Student: The target is a DUF433 domain-containing protein from Desulfobacterales.

Target sequence: MGIMDIKLNPINIEDYLEIQSNMMRLKGYRIGIEHIVKCYQEGFTAEQISQEFPGVSLMKIYVIIAYYLQNKKTVDKYINQQIFFAEQQMKQDDQKTPLPVVERLRTIRRQKEKVLNENTFFTG

Starting nanobody sequence: EVQLVESGGGLVQTGDSLRLSCAASGSRFGILIMAWFRQAPGKQRELVARVTITGKEDYADFAKVRFTISRDTAKQTVYLQMSSLRPEDTAVYYCAVYAFGKLYWGQGTQVTVSS

Predicted complex (target, then binder):
């Protein structure tokens, strides 16, 4: 008897990977592909990586790894660019955002001022 | 959403060593950089050290010889090993992480170095 008809179902990368705001993430997840790629570069198997990302199927991990291997130069450049932007953002934000301890001290001062004002009104 | 918990601060004497730790909890994926900053009374907050997801470490000039940053990737915990402490190292030390396009800060831990 002859060979059965074999139909190849395509793997379409857009079912696994999305680009939003210049970030490459697993579609449907808040997981940037750089984390999966970094684990792979460190020698972890896809099975080990799957254990670190609950809810992400082993299939999705393998697709991202295969995409990385096919597009290594582009993905390496992307990862370095993300780190560079993060470094620049960290430099800019350290001067603008009040530290939590400073905000706690400001809150304590406001509470003390409120108590003093209330006491002044009641002693008249 | 990332929550940061620092520990390890305290009162020590000049020449002592101290190890700070900071654990990131909540969503631990997406962290690109973990860092330590410090702020002494009356001074601006300054970077002490940072480590990226690729393992690159950067140090402020005052920290290059005496301090070591390290990262436990499995626990998403960053450490600062401080050696040969001096009174000018007295400050509140803050953990910071850059994740999901946003910078997150811990509440800080006090380090006081007496002469």
């Amino acid at each position: 008897m002859g060979i059965m008809d074999i139909k190849l179902n395509p793997i379409n990368i857009e079912d696994y990977l999305e680009i939003q705001s210049n970030m490459m993430r697993l579609k449907g997840y808040r997981i940037g592909i750089e984390h999966i790629v970094k684990c792979y570069q460190e020698g972890f198997t896809a099975e080990q990586i799957s254990q670190e990302f609950p809810g992400v199927s082993l299939m999705k991990i393998y697709v991202i790894i295969a995409y990385y291997l096919q597009n290594k130069k582009t993905v390496d450049k992307y990862i370095n660019q993300q780190i560079f932007f993060a470094e620049q953002q960290m430099k800019q934000d350290d001067q603008k955002t009040p530290l939590p301890v400073v905000e706690r001290l400001r809150t304590i001062r406001r509470q003390k001022e409120k108590v003093l004002n209330e006491n002044t009104f009641f002693t008249g | 959403e990332v929550q940061l918990v620092e520990s390890g601060g305290g009162l020590v004497q000049t020449g002592d060593s101290l190890r700070l730790s900071c654990a990131a909890s909540g969503s631990r994926f997406g962290i690109l950089i973990m860092a330590w900053f410090r702020q002494a009374p009356g001074k601006q907050r300054e970077l002490v050290a940072r480590v990226t997801i690729t393992g690159k470490e950067d140090y402020a000039d005052f920290a290059k010889v005496r301090f070591t940053i390290s990262r436990d990737t499995a626990k998403q915990t960053v450490y600062l090993q401080m050696s040969s402490l001096r009174p000018e190292d007295t400050a509140v030390y803050y953990c910071a992480v850059y994740a999901f396009g946003k910078l997150y800060w811990g509440q800080g831990t006090q380090v006081t170095v007496s002469s």

Tutor: Every structure and binding outcome we discuss is a computed prediction, not a measurement.

Student: Numbering each chain sequentially, what does Phe29Leu do in the binder's CDR1 loop?

Tutor: Phe29 rests against the target's Ile31, Glu52, Phe53 and Pro54. The mutation is predicted to be deleterious, so the starting design remains the running best. The mutant cannot be placed reliably on the target; leucine may be too small to replace the aromatic ring.

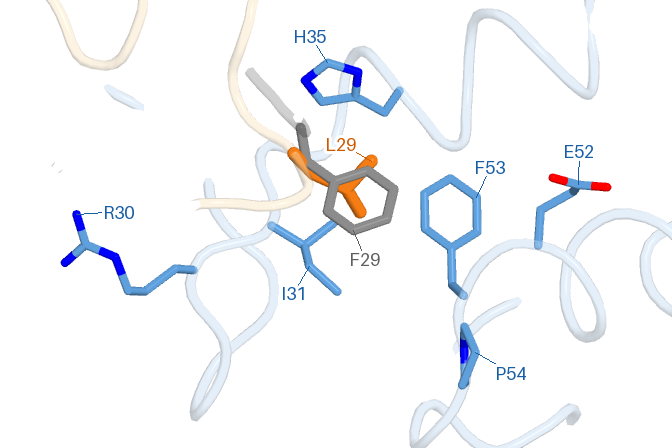
Phe29Leu near target Ile31, Glu52, Phe53 and Pro54, with the old side chain gray, the new one orange and target residues blue. Each close-up shows one of several predicted models, with close polar atoms joined by dashes; the discussion ignores those that don't recur across predictions.

Student: What about Tyr98Gly in CDR3?

Tutor: Tyr98 lies against Ala86 and Gln89 on a target helix. This change is predicted to be strongly deleterious and is dropped. No dependable pose emerges, plausibly because glycine removes the ring's packing surface and loosens the loop.

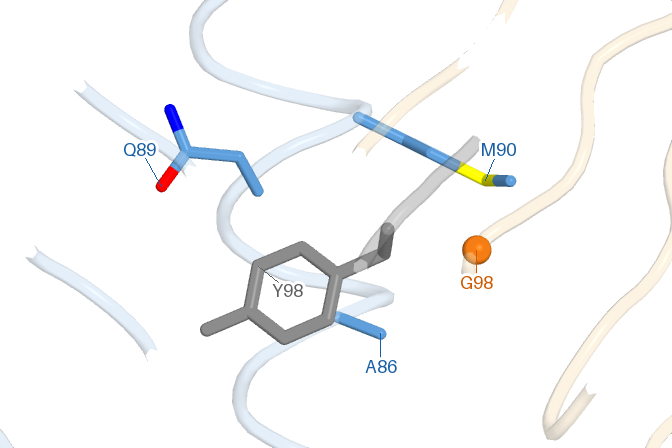
Tyr98Gly beside target Ala86, Gln89 and Met90.

Student: And Leu103Thr, also in CDR3?

Tutor: Leu103 contacts the target's Met90 and Asp93. Threonine is predicted to be beneficial, and this mutant becomes the running best. Thr103 keeps both contacts and adds a hydrogen bond to Asp93, suggesting that a hydroxyl suits this acidic neighbour better than hydrocarbon alone. Elsewhere, binder Tyr98 gains contact with target Met90 while binder Ala35 loses it, and binder Arg45 lets go of target Thr97 and Leu99.

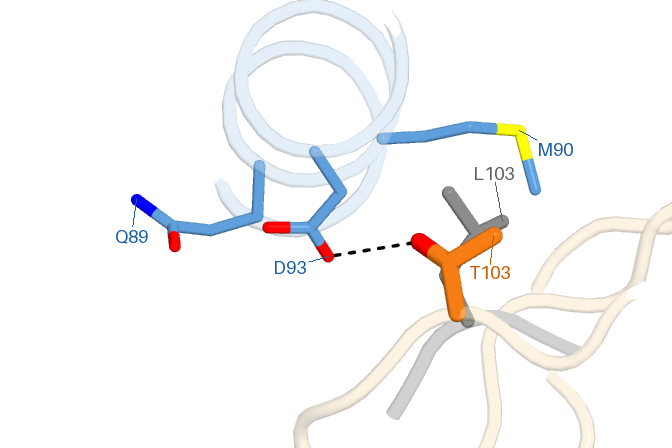
Leu103Thr with target Gln89, Met90 and Asp93.

Student: How do Phe29Leu, Gly30Ser and Ile53Phe fare together?

Tutor: Phe29 now packs against target Ile31 and Phe53, with backbone hydrogen bonds to Gly32 and His35. Gly30 grazes target Arg30 and His35, while Ile53, in CDR2, meets target Glu34, His35, Lys38 and Ile83. The combination is predicted to be deleterious and is set aside. Leu29 loses target Ile31 and Gly32, Ser30 only brushes target His35, and the binder's new Phe53 trades target His35 for Ile79. The lost CDR1 contacts may matter, but the blame cannot be divided.

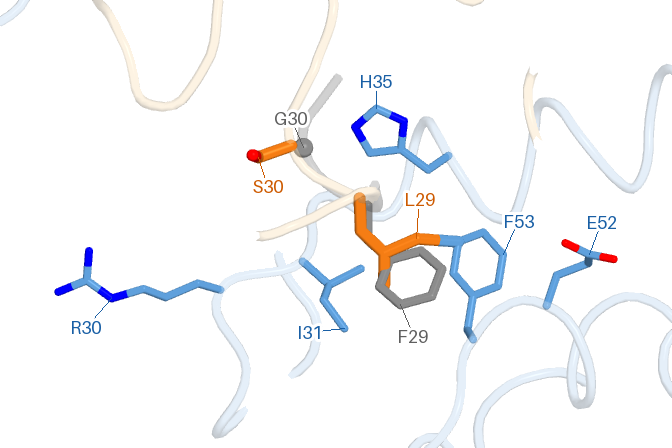
Phe29Leu and Gly30Ser near target Arg30, Ile31, His35 and Phe53.

Student: What happens with Gly30Thr alone?

Tutor: Gly30 has only that faint contact with target Arg30 and His35. Threonine is predicted to be deleterious, so glycine stays. Thr30 makes a backbone hydrogen bond to His35, but the binder shifts. Perhaps a branched side chain restricts a loop shape that glycine allows.

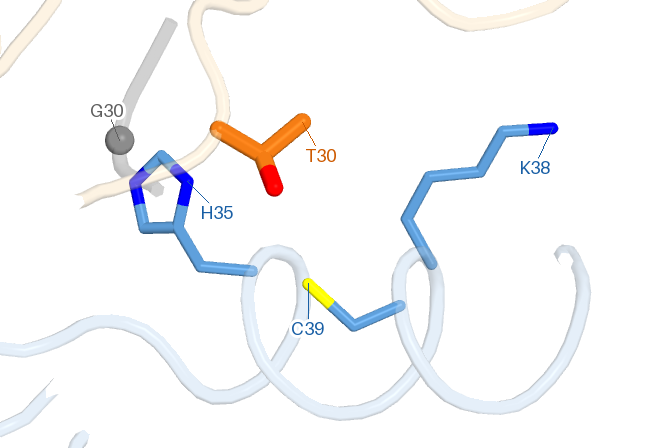
Gly30Thr near target His35, Lys38 and Cys39, with the old binder laid onto the new pose.

Student: Suppose Ile31Val and Ile33Arg in CDR1 are combined with Tyr98Arg.

Tutor: The binder's Ile31 hardly reaches target His35. Its Ile33 covers target Ala86, Glu87 and Met90, and its Tyr98 covers Ala86, Gln89 and Met90. This mutant is predicted to be strongly deleterious and is discarded. It has no trustworthy pose. Two arginines probably sit poorly on the nonpolar Ala86 and Met90 patch, although no mutation is isolated here.

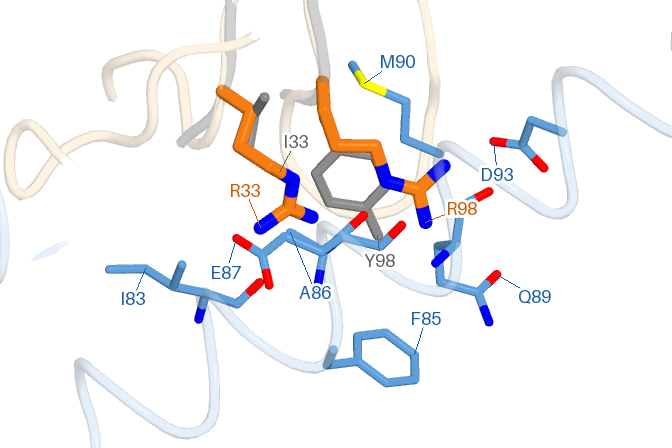
Ile33Arg and Tyr98Arg laid onto the earlier pose, near target Ala86, Glu87, Gln89 and Met90.

Student: What does Lys56Arg do in CDR2?

Tutor: Lys56 forms a salt bridge with target Glu87. The swap is predicted to be neutral, and the running best keeps lysine. Arginine makes the same bridge, so either positive side chain seems to serve.

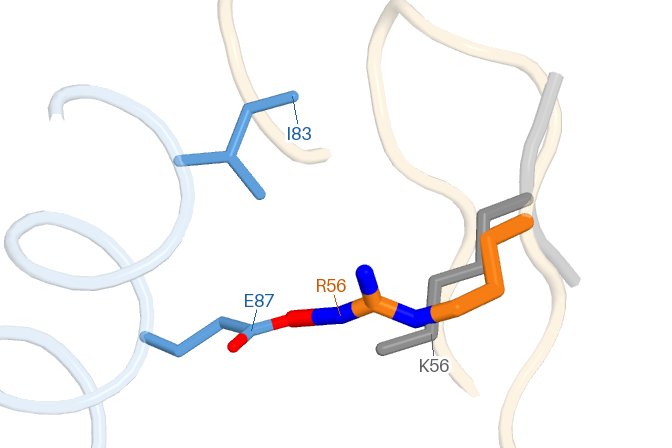
Lys56Arg beside target Ile83 and Glu87.

Student: And Gly30Lys?

Tutor: This replaces the glycine that skims target Arg30 and His35. The effect is predicted to be strongly deleterious, and lysine is not adopted. No reliable complex is modelled. A long, charged side chain may be hard to accommodate here, on top of the loss of glycine's flexibility.

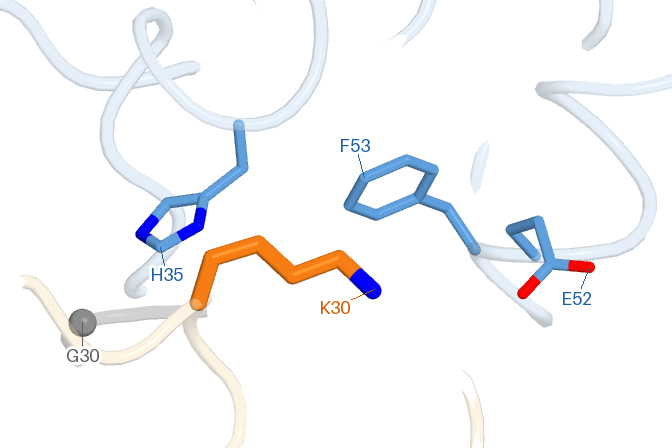
Gly30Lys laid onto the earlier pose, with target His35, Glu52 and Phe53.

Student: How about Leu32Met in CDR1?

Tutor: Leu32 nestles against target Glu34, Gln82 and Ala86. Methionine is predicted to be neutral, leaving the running best unchanged. It keeps Glu34 and Gln82 and exchanges Ala86 for Ile83, while binder Ala35 regains target Met90. One hydrophobic side chain apparently fills this space about as well as the other.

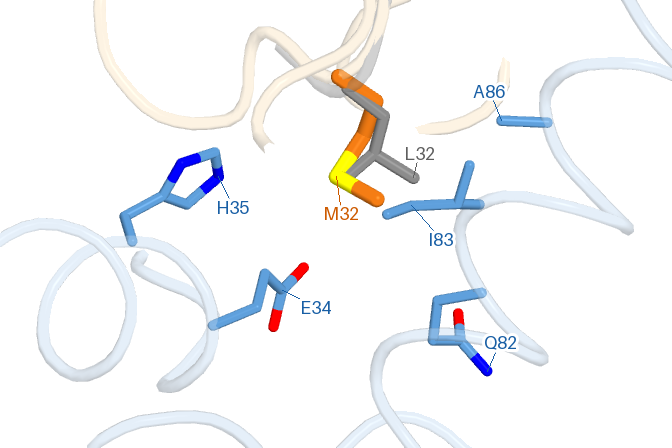
Leu32Met among target Glu34, Gln82, Ile83 and Ala86.

Student: What comes of Thr103Asn?

Tutor: Thr103 packs against target Met90 and Asp93 and hydrogen bonds to the latter. Asparagine is predicted to be strongly deleterious, so threonine is retained. Without a credible pose the reason is uncertain, but polarity alone seems insufficient. Threonine and leucine both offer nonpolar surface to Met90, which an amide supplies poorly.

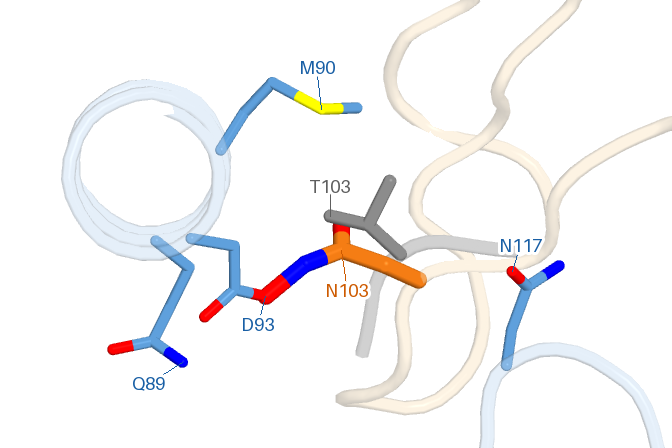
Thr103Asn with target Gln89, Met90 and Asp93.

Student: What about Gly30Leu?

Tutor: Gly30 sits just within reach of target Arg30 and His35. Leucine is predicted to be deleterious and is not kept. It packs against His35, but the pose moves, and target Met90 gains contact with binder Ala35 while losing binder Tyr98. The local gain may come at the expense of the wider fit.

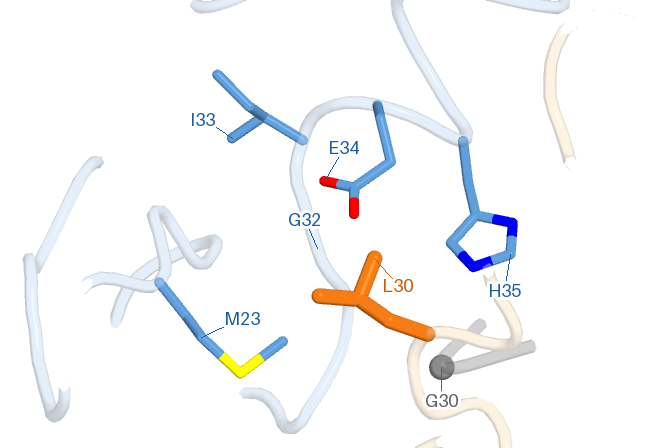
Gly30Leu near target Met23, Gly32, Glu34 and His35.

Student: How does CDR3 respond to Val97Pro, Tyr98Glu and Thr103Ser together?

Tutor: Val97 scarcely meets target Met90. Tyr98 lies over target Ala86, Gln89 and Met90, and Thr103 holds target Met90 and Asp93. The set is predicted to be strongly deleterious, and none of it carries forward. The binder has no convincing placement. Proline could distort the backbone, glutamate puts a negative charge near an acidic helix, and serine lacks threonine's methyl group, but these possibilities cannot be separated.

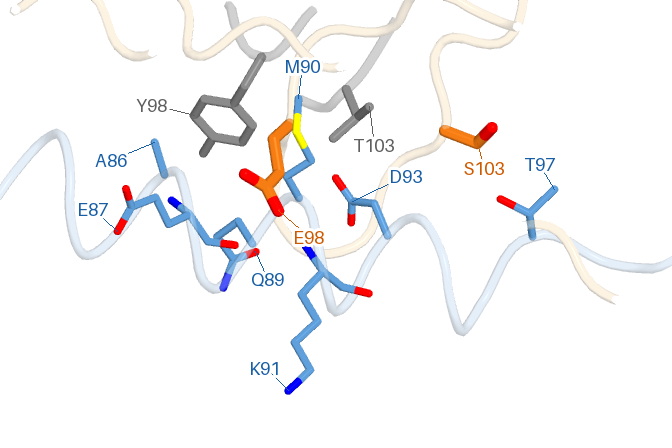
Tyr98Glu and Thr103Ser laid onto the earlier pose, near target Ala86, Gln89, Met90 and Asp93.

Student: And Phe29Ile?

Tutor: Phe29 contacts target Ile31 and Phe53, and its backbone bonds to target Gly32 and His35. Isoleucine is predicted to be deleterious, so phenylalanine remains. Only the Phe53 contact survives. Taken with the leucine result, this suggests that the site prefers a broad aromatic ring to a smaller aliphatic group.

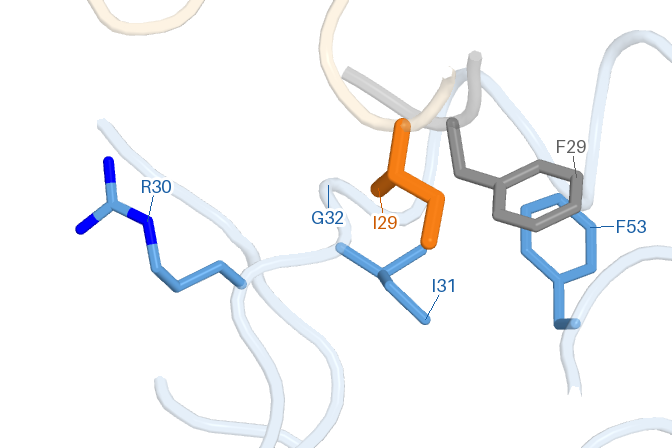
Phe29Ile near target Arg30, Ile31, Gly32 and Phe53, with the old binder laid onto the new pose.

Student: What if Ser27Asn in CDR1 joins Thr54Arg and Lys56Arg in CDR2?

Tutor: Ser27 lightly brushes target Arg30, Thr54 leans on target Ile83, and Lys56 pairs with target Glu87. Together the mutations are predicted to be beneficial, and all three enter the running best. The pose shifts, with Asn27 and Arg56 keeping their predecessors' contacts. Arg54 forms a salt bridge with target Asp76, hydrogen bonds to Gln41 and Asn80, and packs along Ile79 and Ile83. That makes it the likeliest contributor, though this mutant alone cannot establish it.

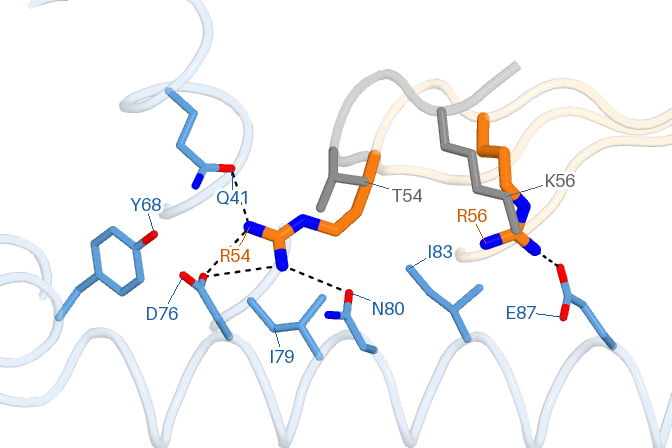
Thr54Arg and Lys56Arg with target Gln41, Asp76, Ile79, Asn80, Ile83 and Glu87.

Student: What does the single reversal, Arg54Thr, show?

Tutor: Arg54 engages target Gln41, Asp76, Ile79, Asn80 and Ile83. Going back is predicted to be deleterious, so arginine stays. Threonine reaches only Ile83. Since the binder's Asn27 and Arg56 are unchanged, this isolates a contribution from Arg54, probably because its long stem covers the isoleucines while its charged tip reaches the polar groups beyond.

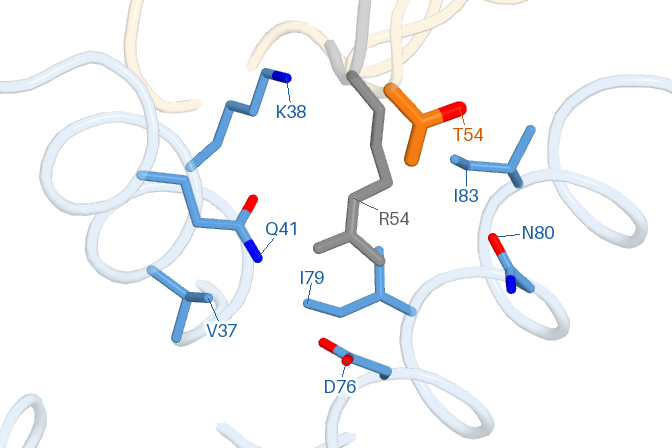
Arg54Thr near target Gln41, Asp76, Ile79, Asn80 and Ile83.

Student: How does Arg28Ile in CDR1 fare?

Tutor: Arg28 makes only glancing contact with target His35. The mutation is predicted to be strongly beneficial and joins the running best. Ile28 is just as peripheral, so its own contacts do not explain the result. However, the pose shifts: binder Asn27 packs against target Arg30, binder Phe29 regains its backbone bond with target Gly32, and binder Ile31 makes a backbone hydrogen bond to target His35. Isoleucine may help indirectly, by favoring a loop shape that seats its neighbours better.

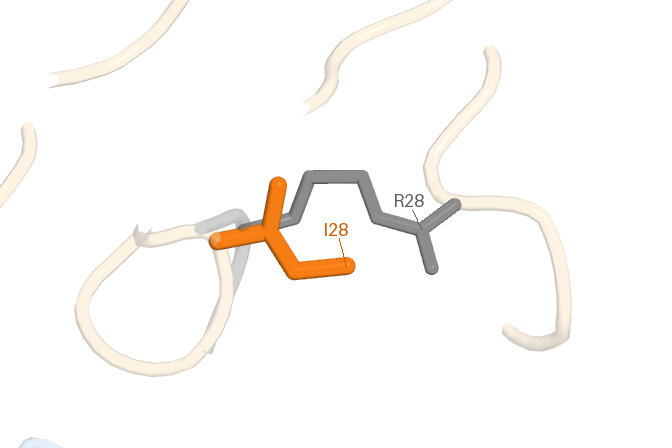
Arg28Ile, with no target residue close enough to be drawn.

Student: What does Gly30Thr do in this background?

Tutor: Gly30 now grazes only target His35. Threonine is again predicted to be deleterious and is left out. It packs against His35 and hydrogen bonds to the backbone of target Gly32, so the contacts do not account for the setback. As with the other replacements, losing glycine's small size or backbone freedom may be the cost.

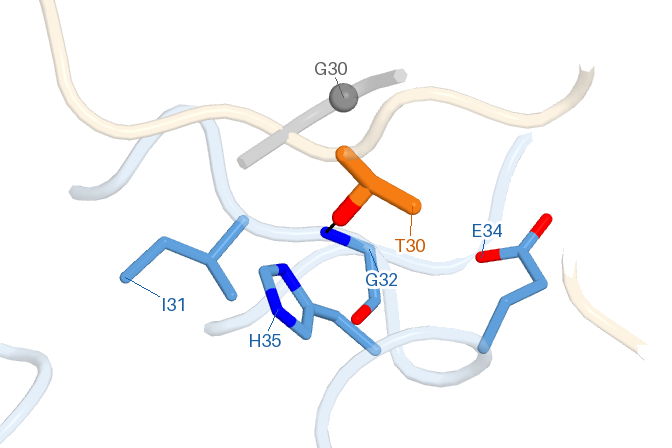
Gly30Thr beside target Ile31, Gly32, Glu34 and His35.

Student: Which design is best overall?

Tutor: It carries Ser27Asn, Arg28Ile, Thr54Arg, Lys56Arg and Leu103Thr. It is predicted to be far better than the start, and its interface is modelled with confidence.

Its sequence is: EVQLVESGGGLVQTGDSLRLSCAASGNIFGILIMAWFRQAPGKQRELVARVTIRGREDYADFAKVRFTISRDTAKQTVYLQMSSLRPEDTAVYYCAVYAFGKTYWGQGTQVTVSS

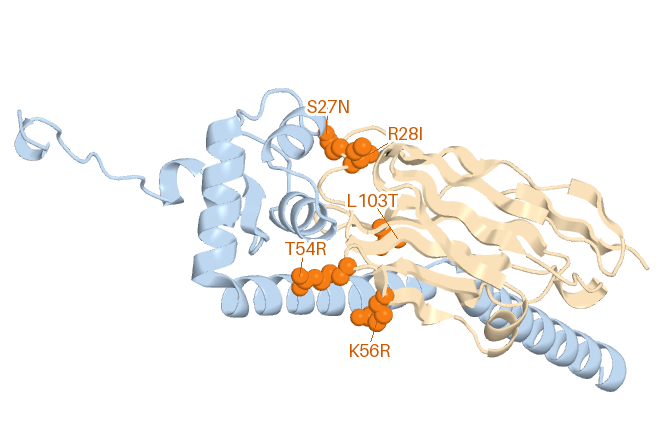
The whole final complex, with the target pale blue, the binder pale orange and side chains that differ from the start as orange spheres.

Student: So what does this target want from a binder?

Tutor: Along the target helix bearing Ile83, Ala86 and Met90, the predictions favor nonpolar cover with polar partners for the nearby acids. Binder Leu32, Ile33, Ile53 and Tyr98 supply the cover, with methionine tolerated at 32. For the partners, they favor arginine at binder position 54 reaching target Asp76, lysine or arginine at 56 facing target Glu87, and threonine at 103, which both packs and hydrogen bonds to target Asp93.

Around the target's Ile31, Gly32, His35 and Phe53, they favor a CDR1 with isoleucine rather than arginine at 28, phenylalanine at 29 and glycine at 30, its backbone placed to make hydrogen bonds. They argue against smaller aliphatic residues at binder position 29, added side chains at 30, removing the ring at 98 and asparagine at 103. More tentatively, they also disfavor charged side chains over the target's Ala86 and Met90.